Antibody Fv mutations against a DUF6794 domain-containing protein

The target was a DUF6794 domain-containing protein from Bacteroidota, possibly a single domain of it. The site was a mostly helical surface mixing aromatic and charged side chains, bordered by loops.

Target sequence: MKLSHYITTAFLISAIPVLCISQEEDPYQKKYEYRIRQQVLYGVYIPKDVTEALVQLNKLTDEESKAKLKTMSEKDVVDKLFFSFGRWMTYNWSFYEGSRLSVNLRSMGIYDPDDMARFLMIVFHRSLNKKPLEIKELLKGFHGKEKNAKAERRKKGTVIYEEKRQREKPPEGGNGN

Starting Fv: VH: EVQLVESGGGLVQPGGSLRLSCAASGFTFKITIDSWVRQAPGKGLEWVSVIVNGERSKYADSVKGRFTISRHNSKNTLYLQMNSLRAEDTAVYYCARLSFDKDVWGQGTTVTVSS VL: DIVMTQSPSFLSASVGDRVTITCRASQGIKKYLAWYQQKPGKAPKLLIYAASILYSGVPSRFSGSGSGTEFTLTISSLQPEDFATYYCQQFYGGMPSTFGQGTKLEIK

Structure prediction before any mutation:
């Protein structure tokens, strides 16, 4: 995802200040800003926050599946169901392209689209087992993971501002971006 | 138990159309990722298309604009509408479903595109 | 598009051998890789997902490793029923997508 909208005035530089203006209309950034305001993307209702996401997950999960989830450890839910349940979330709720739910999760400090799904899987699983959600403690784990990822990029000489564009190509059939 | 069964394959001329069906049974979990994968004679597996919960879909470049994946939720059936068929579309077509902790494949249906 | 390349394309081995099949991705895909086994005339069967997690019911002689761009499927002691074609598939970005071209494992 490109950060074109923040062209800072410290562009200083020197060289060609006027050309920044010609780049303000980044089509990707305009599509992103549109997506993050929508209640519906690609025919799919997008929860506005974690609470609504849990309501949707409860509606979509039958009682037999809930019972099976309750018997699984938190680690097993994340590790064994990510390839189906977690991937469904990242795609269905547009975590790679951006959606109002991904913005809510980013405001909580979760930036990796896959970790957004893992977070919701953990919280949903805890809610099914009637356990304390402990969201602040859970977020600390994700924040530490993000700090470590930044530190590793710095050690490798990677320029900090190289936010990797999420490389999920839009679906062609008119769905998924 | 869980099962997927494909149907609708057959012989068709280039430029023709065909609709494949994949009947699902035994699945209770509503969150699914459904795919079509094909295999030309003597060749490897090629991903064709995917649909999530019957709503959002993605296509391989080779079929984009010609093929449409869809799902009928009440019939628990996945479809692949194939238009403008070409000789290179000749293959066995498999449907596959990821649901909860299961990865399930059908037995395949054969599509032959020949003049 | 992420291109998946398997090596070798063909492997001849004896029962009891340890065999290794490699899959390389054209860009980093973290651990979002699955391995499948396919026998002639049959649908593929999932062996390993998330690079290293064994699918339910798969014998423990199968194992997977790797992350980023390079991945390995290992069969520790080859059995007669393991002669098949093996495929890797990437699902980076959340959706099942491209396959490797396959590795045919035949009995020597």
């Amino acid at each position: 995802m490109k950060l074109s909208h923040y062209i800072t005035t410290a562009f200083l530089i020197s060289a060609i200040p006027v050309l920044c203006i010609s780049q303000e209309e980044d089509p990707y950034q305009k599509k992103y800003e549109y997506r993050i305001r929508q209640q519906v993307l690609y025919g799919v209702y997008i929860p506005k926050d974690v609470t609504e996401a849990l309501v949707q997950l409860n509606k979509l999960t039958d009682e037999e599946s809930k019972a099976k989830l309750k018997t699984m450890s938190e680690k097993d839910v994340v590790d064994k169901l990510f390839f189906s349940f977690g991937r469904w979330m990242t795609y269905n709720w547009s975590f790679y392209e951006g959606s109002r739910l991904s913005v809510n999760l980013r405001s909580m400090g979760i930036y990796d689209p896959d970790d957004m799904a893992r977070f919701l899987m953990i919280v949903f699983h805890r809610s099914l087992n009637k356990k304390p959600l402990e969201i602040k403690e859970l977020l600390k784990g994700f924040h530490g993971k993000e700090k470590n990822a930044k530190a590793e990029r710095r050690k490798k000489g990677t320029v900090i501002y190289e936010e990797k564009r999420q490389r999920e190509k839009p679906p062609e059939g008119g769905n998924g971006n | 138990e869980v099962q997927l069964v494909e149907s609708g394959g057959g012989l068709v001329q280039p430029g023709g159309s065909l609709r494949l069906s994949c009947a699902a049974s035994g699945f209770t979990f509503k969150i699914t990722i459904d795919s079509w994968v094909r295999q030309a004679p003597g060749k490897g597996l090629e991903w064709v298309s995917v649909i999530v919960n019957g709503e959002r879909s993605k296509y391989a470049d080779s079929v984009k604009g010609r093929f449409t994946i869809s799902r009928h939720n009440s019939k628990n059936t996945l479809y692949l509408q194939m238009n403008s068929l070409r000789a290179e579309d000749t293959a066995v077509y498999y449907c596959a479903r990821l649901s909860f902790d299961k990865d399930v494949w059908g037995q395949g249906t054969t599509v032959t595109v020949s003049s | 598009d992420i291109v998946m390349t398997q090596s070798p394309s063909f492997l001849s081995a004896s029962v009891g051998d340890r065999v290794t099949i490699t899959c390389r991705a054209s860009q980093g895909i973290k651990k979002y890789l699955a391995w499948y086994q396919q026998k002639p005339g049959k649908a593929p069967k999932l062996l390993i997902y998330a690079a290293s997690i064994l699918y339910s019911g798969v014998p423990s002689r199968f194992s997977g490793s790797g992350s980023g761009t390079e991945f390995t499927l290992t069969i520790s002691s080859l059995q007669p029923e393991d002669f098949a074609t093996y495929y890797c598939q990437q699902f980076y970005g959340g959706m099942p997508s491209t396959f490797g071209q396959g590795t045919k494992l035949e009995i020597k």

All structures were computed, and every effect described here came from scoring a predicted interface rather than from measurement. Numbering runs sequentially along each chain. Antibody residues are marked VH or VL, and unmarked residues belong to the target. Each mutant was made from, and compared with, the best design so far.

1. VH I31Y + VH I33E. VH Ile31 lay against Leu60, Phe85 and Trp88, and VH Ile33 against Ser84, Arg87 and Trp88. The pair was expected to hurt. The tyrosine hydrogen-bonded to Thr61 and the glutamate formed a salt bridge with Arg87, but the pose shifted. These polar gains may not have repaid the lost nonpolar packing at VH position 33.

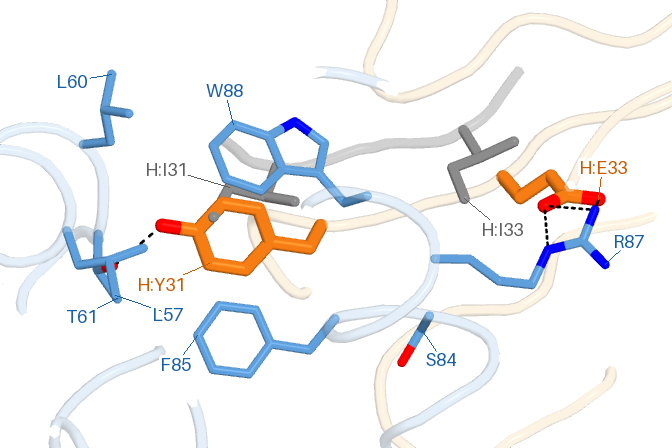
VH I31Y + VH I33E near Thr61, Arg87 and Trp88, with old side chains gray, new ones orange and target residues blue. These views use one predicted model apiece and draw its polar contacts as dashes; some don't hold up in repeat predictions, and the text doesn't count them.

2. VH Y59W + VL Y32G. VH Tyr59 touched Gly173, while VL Tyr32 contacted Phe82 and hydrogen-bonded to Asp114 and Arg118. Predicted binding was about the same. The tryptophan lay along Gly174 to Gly176, and the glycine only grazed Arg87. Either the tyrosine's bonds were dispensable or the tryptophan offset their loss.

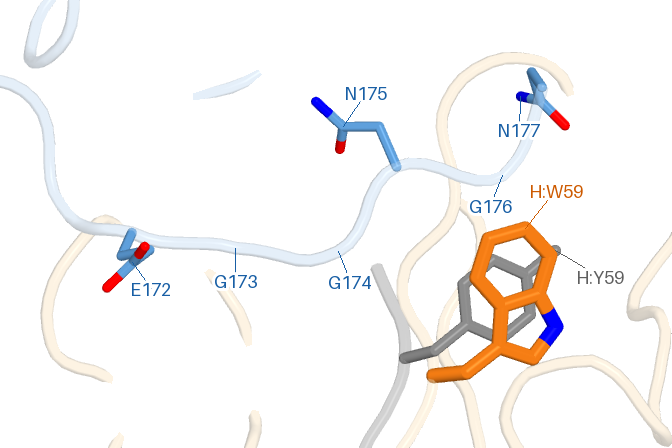
VH Y59W beside the stretch from Glu172 to Asn177.

3. VH D101E + VL K30N. VH Asp101 formed a salt bridge with Lys68, as VL Lys30 did with Asp112 and Asp114. The modelled interface deteriorated. The glutamate kept its bridge and reached Leu81, but the asparagine hardly met Asp114. Removing a positive charge beside two aspartates was a plausible cause.

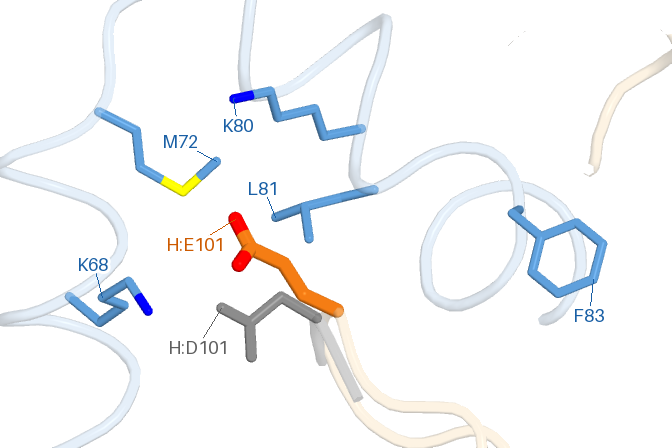
VH D101E with Lys68 and Leu81.

4. VH F100Q + VL Y49I. VH Phe100 sat among Ser65, Lys68, Leu69 and Leu81, and VL Tyr49 rested on Lys80 and Phe83. Predicted binding was far weaker. The glutamine retained only the backbone hydrogen bond to Ser84, and the isoleucine touched only Phe83. A polar amide probably suited the leucine-lined pocket poorly, although the VL mutation may have added to the loss.

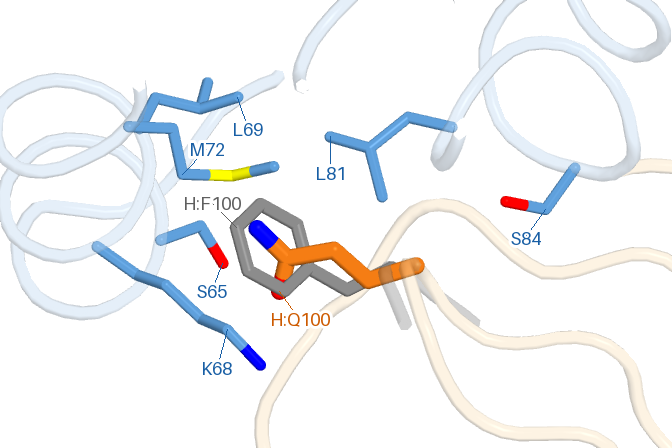
VH F100Q with Ser65, Leu69, Leu81 and Ser84.

5. VH F29S + VH E55L. VH Phe29 contacted Thr61, Ser65 and Phe85, and VH Glu55 touched Val44. Together the mutations were expected to enhance affinity, and this became the best design so far. In a shifted pose, the serine hydrogen-bonded to the Leu60 backbone and touched Asp62, while the leucine stayed on Val44. A smaller residue may have let CDR-H1 settle differently, and leucine is a more natural neighbour for valine, but neither effect was isolated.

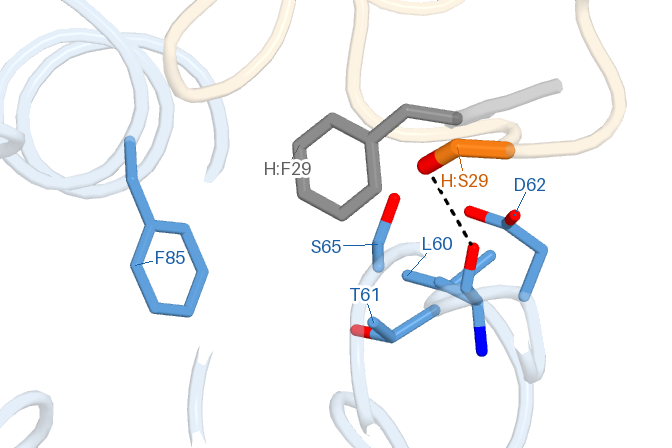
VH F29S with Leu60, Thr61, Asp62 and Phe85.

6. VH R56K + VL Y49F. VH Arg56 touched Tyr42 and Tyr91, hydrogen-bonded to Ser94 and the Tyr91 backbone, and paired with Glu97. VL Tyr49 lay on Lys80 and Phe83 and bonded to the Lys80 backbone. The modelled interface was essentially unchanged. Lysine preserved the polar contacts and phenylalanine the ring packing, so the charge and the ring seemed to suffice.

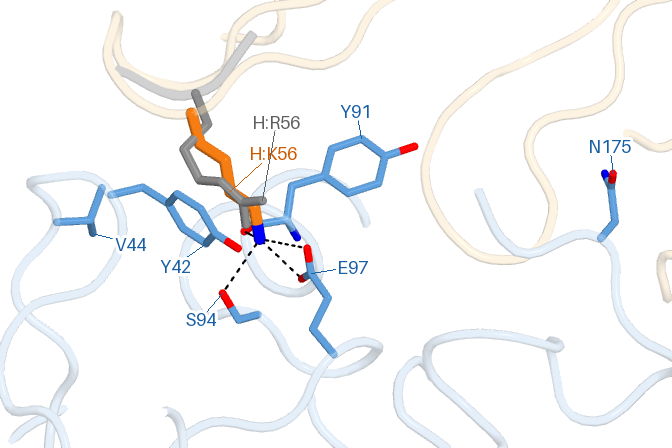
VH R56K with Tyr42, Tyr91, Ser94 and Glu97.

7. VH F100L + VL Y32L. VH Phe100 now contacted Thr61, Ser65, Leu69 and Phe85, while VL Tyr32 touched Phe82 and Arg87 and bonded to Asp114. Little change in affinity was expected. The pose moved, with VH Leu100 against Ser65 and Leu81, still bonded to Ser84, and VL Leu32 against Phe82. The pocket apparently accepted a nonpolar side chain without a ring.

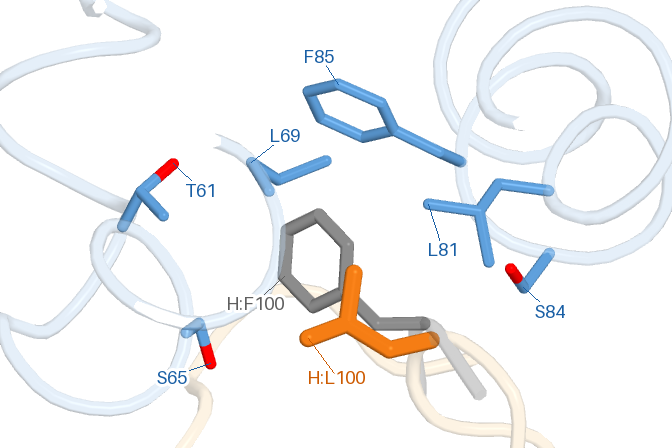
VH F100L with Ser65, Leu81, Ser84 and Phe85.

8. VH N53F + VL I53R. VH Asn53 rested on Trp88, and VL Ile53 on Lys80. Predicted binding weakened. The phenylalanine contacted Leu60 and Trp88, and the arginine formed a salt bridge with Asp79 but came close to Lys75. That repulsion, or the loss of CDR-H1 contacts with Leu60 and Asp62, may have outweighed the gains.

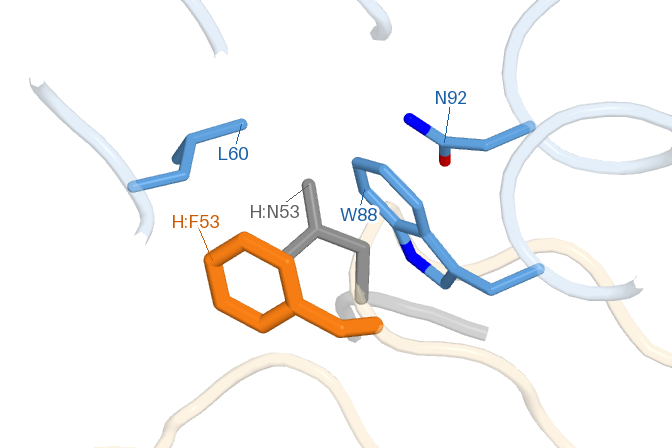
VH N53F with Leu60, Trp88 and Asn92.

9. VL A34L + VL Y92G. VL Ala34 touched Phe83, and VL Tyr92 touched Pro171. The mutant was expected neither to help nor to hurt. The leucine remained on Phe83, and the glycine made a backbone hydrogen bond to Arg87 as the pose shifted. The ring's contact with the target's tail probably mattered little.

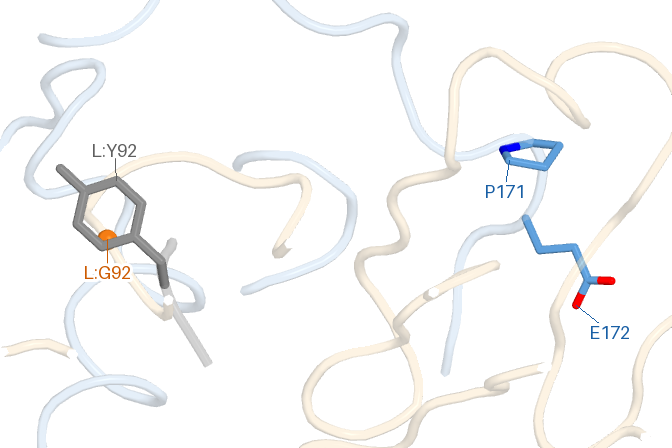
VL Y92G near Pro171 and Glu172.

10. VH G54E + VL F91A. VH Gly54 had no lasting target contact, while VL Phe91 lay on Phe83 and bonded to Arg87 through its backbone. The modelled interface improved, and both mutations were carried forward alongside VH F29S + VH E55L. The alanine kept both interactions, and the glutamate found no steady partner. Elsewhere, VH Ile31 gained Thr61, VH Ile33 gained Arg87 and VH Leu55 gained Tyr42. Removing the ring may have eased the fit, but the contacts did not show which mutation was responsible.

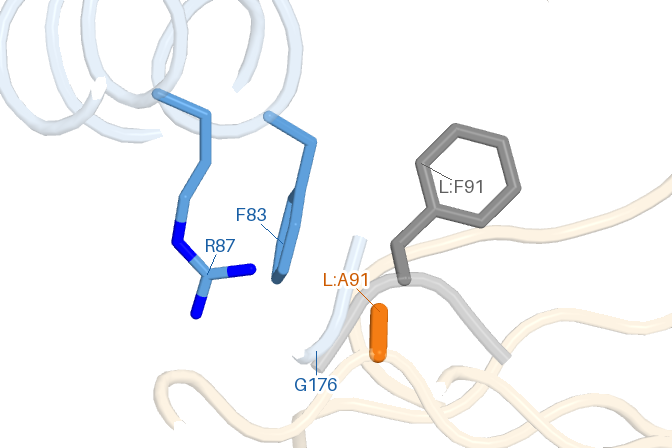
VL F91A with Phe83 and Arg87.

11. VH L98W + VH F100Y. VH Leu98 only brushed Phe83 and Ser84, and VH Phe100 contacted Ser65, Leu81 and Phe85. This combination was expected to reduce affinity. The tryptophan pressed against Phe83 and Ser84, and the tyrosine added a hydrogen bond to Thr61. However, the pose shifted and VL hydrogen bonds to Arg87 and Arg118 disappeared, suggesting too much bulk in CDR-H3.

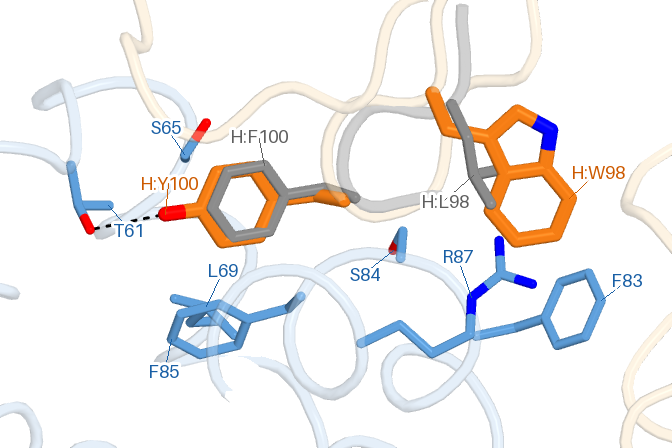
VH L98W + VH F100Y with Thr61, Phe83, Ser84 and Phe85.

12. VH I33Q + VL G93D. VH Ile33 sat against Ser84, Arg87 and Trp88, while VL Gly93 skimmed Arg87 and Tyr96. Predicted binding was weaker. The aspartate made a backbone hydrogen bond to Tyr91, but the glutamine scarcely reached Phe83 and Tyr91. Losing the isoleucine's packing was the likelier cause.

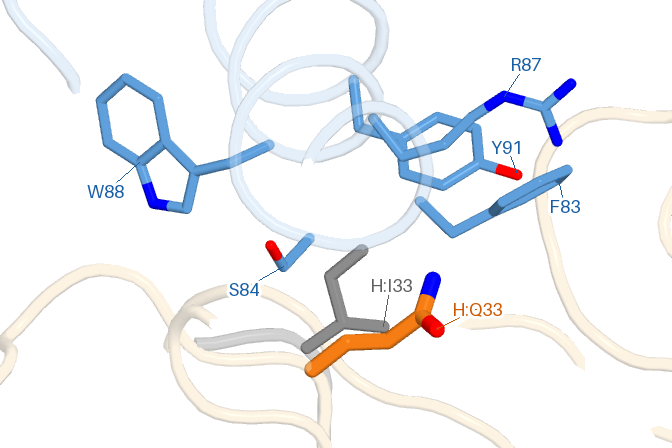
VH I33Q with Ser84, Arg87, Trp88 and Tyr91.

13. VH I33F + VL M95Y. VH Ile33 had the same three neighbours, and VL Met95 had no consistent contact. The modelled interface deteriorated. The phenylalanine kept those neighbours, and both new rings reached Tyr91, while VH Ile31 left Thr61. The added contacts did not explain the result, though the rings may have crowded the site.

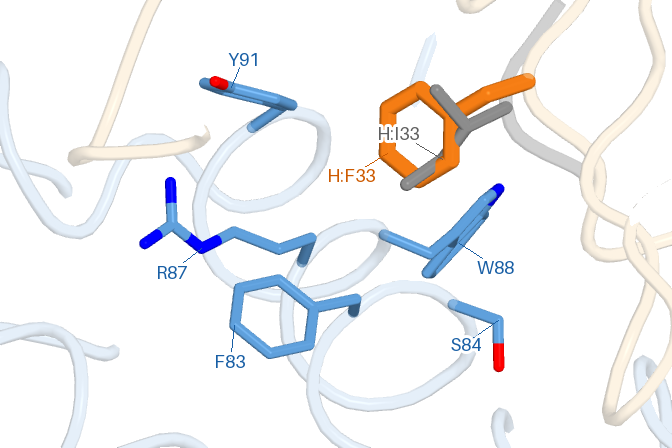
VH I33F with Arg87, Trp88 and Tyr91.

14. VH I33Y + VH S57V. VH Ile33 again started on Ser84, Arg87 and Trp88, and VH Ser57 had a backbone hydrogen bond to Tyr91. A large drop in affinity was expected. The tyrosine touched Trp88 and bonded to its backbone but lost Ser84 and Arg87, and the valine lost the Tyr91 bond. Both losses may have counted, and a compact aliphatic residue seemed best suited to VH position 33.

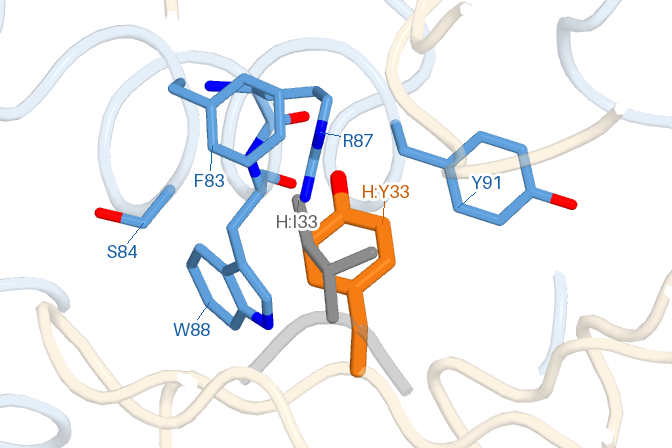
VH I33Y with Ser84, Arg87 and Trp88.

15. VL P96W + VL S97E. Neither VL Pro96 nor VL Ser97 contacted the target steadily. Predicted binding stayed level. The tryptophan made no lasting contact, while the glutamate paired with Arg87 in a shifted pose. VL Ala91 lost its bond to that arginine, so one interaction may simply have replaced another.

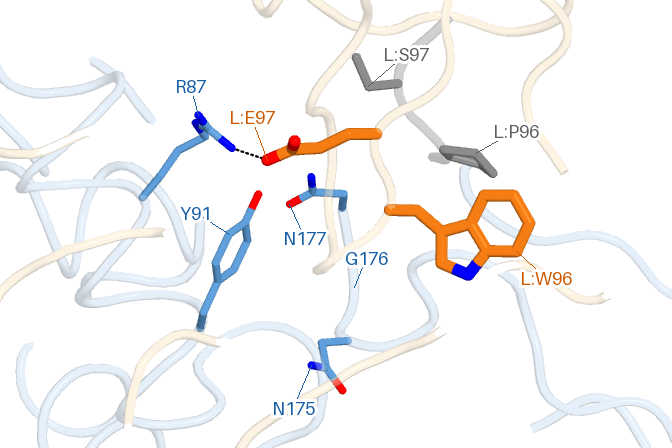
VL P96W + VL S97E near Arg87 and Tyr91.

16. VH D101G + VL Y92D. VH Asp101 formed its salt bridge with Lys68, and VL Tyr92 just reached Arg87. The modelled interface was comparable. The glycine made a backbone hydrogen bond to Ser84, VH Phe100 gained one to Lys68, and the aspartate remained peripheral. Backbone bonds may have compensated for the missing salt bridge.

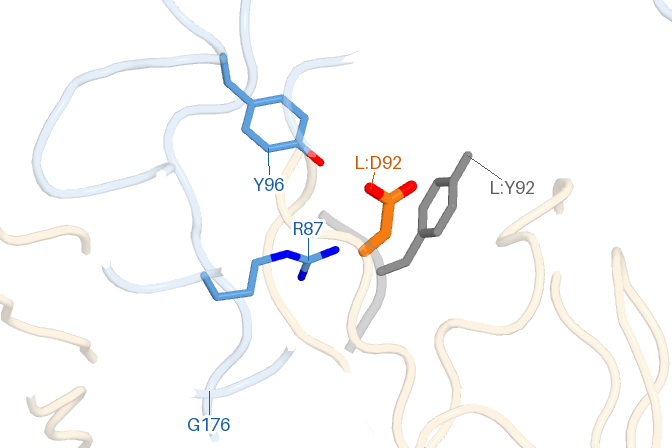
VL Y92D near Arg87 and Tyr96.

17. VH T32N + VL Y92S. VH Thr32 had only slight contact with Trp88, as did VL Tyr92 with Arg87. The pair was expected to hurt. Both replacements stayed equally marginal, leaving the result largely unexplained. Since mutants with glycine or aspartate at VL position 92 had held level, an indirect effect of VH T32N was possible.

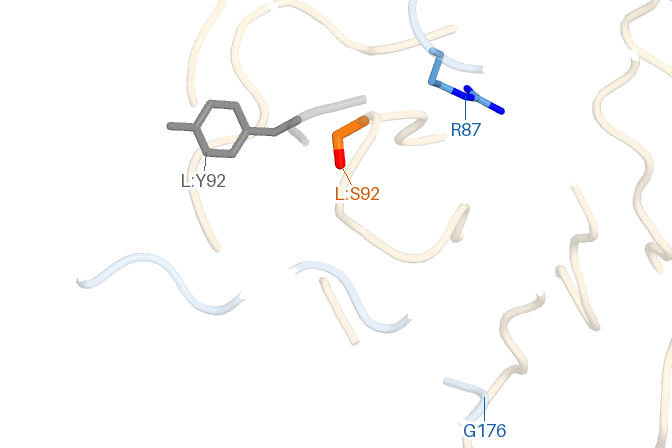
VL Y92S near Arg87 and Gly176.

The best design overall was mutant 10, carrying VH F29S + VH G54E + VH E55L + VL F91A. Its predicted binding was far stronger than that of the starting Fv, and its interface was modelled with confidence.

Final Fv: VH: EVQLVESGGGLVQPGGSLRLSCAASGFTSKITIDSWVRQAPGKGLEWVSVIVNELRSKYADSVKGRFTISRHNSKNTLYLQMNSLRAEDTAVYYCARLSFDKDVWGQGTTVTVSS VL: DIVMTQSPSFLSASVGDRVTITCRASQGIKKYLAWYQQKPGKAPKLLIYAASILYSGVPSRFSGSGSGTEFTLTISSLQPEDFATYYCQQAYGGMPSTFGQGTKLEIK

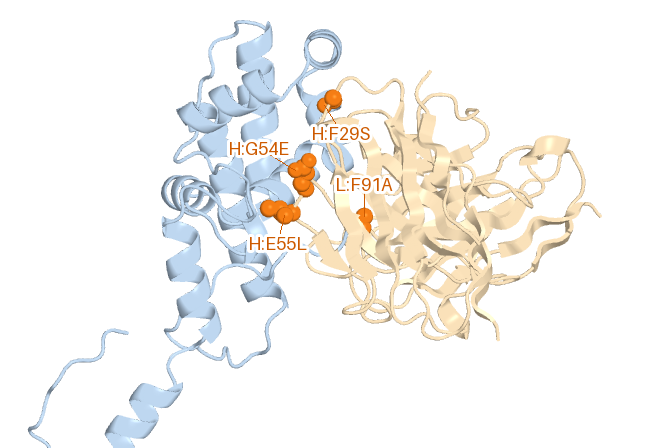
The whole final complex, with the target pale blue, the Fv pale orange and side chains that differ from the start as orange spheres.

The predictions favored nonpolar packing along the target's Leu81 to Tyr91 stretch, although paired mutations made each positional preference an inference. VH Ile31 and VH Ile33 covered Trp88, and every mutant that replaced VH Ile33 fared worse. VH position 100 suited phenylalanine or leucine beside Ser65 and Leu81, with a backbone bond to Ser84. Around this core, the models favored a positive charge at VH position 56 for Glu97, probably another at VL position 30 for Asp112, and a ring at VL position 49 against Lys80. The improved designs had small residues at VH position 29 and VL position 91, and leucine at VH position 55 near Tyr42.

The predictions argued against polar or aromatic residues at VH position 33, glutamine at VH position 100, extra bulk in CDR-H3 and, more tentatively, a positive charge near Lys75. New salt bridges or contacts with the target's tail did not accompany any clear predicted gain in mutants 2, 8 and 15.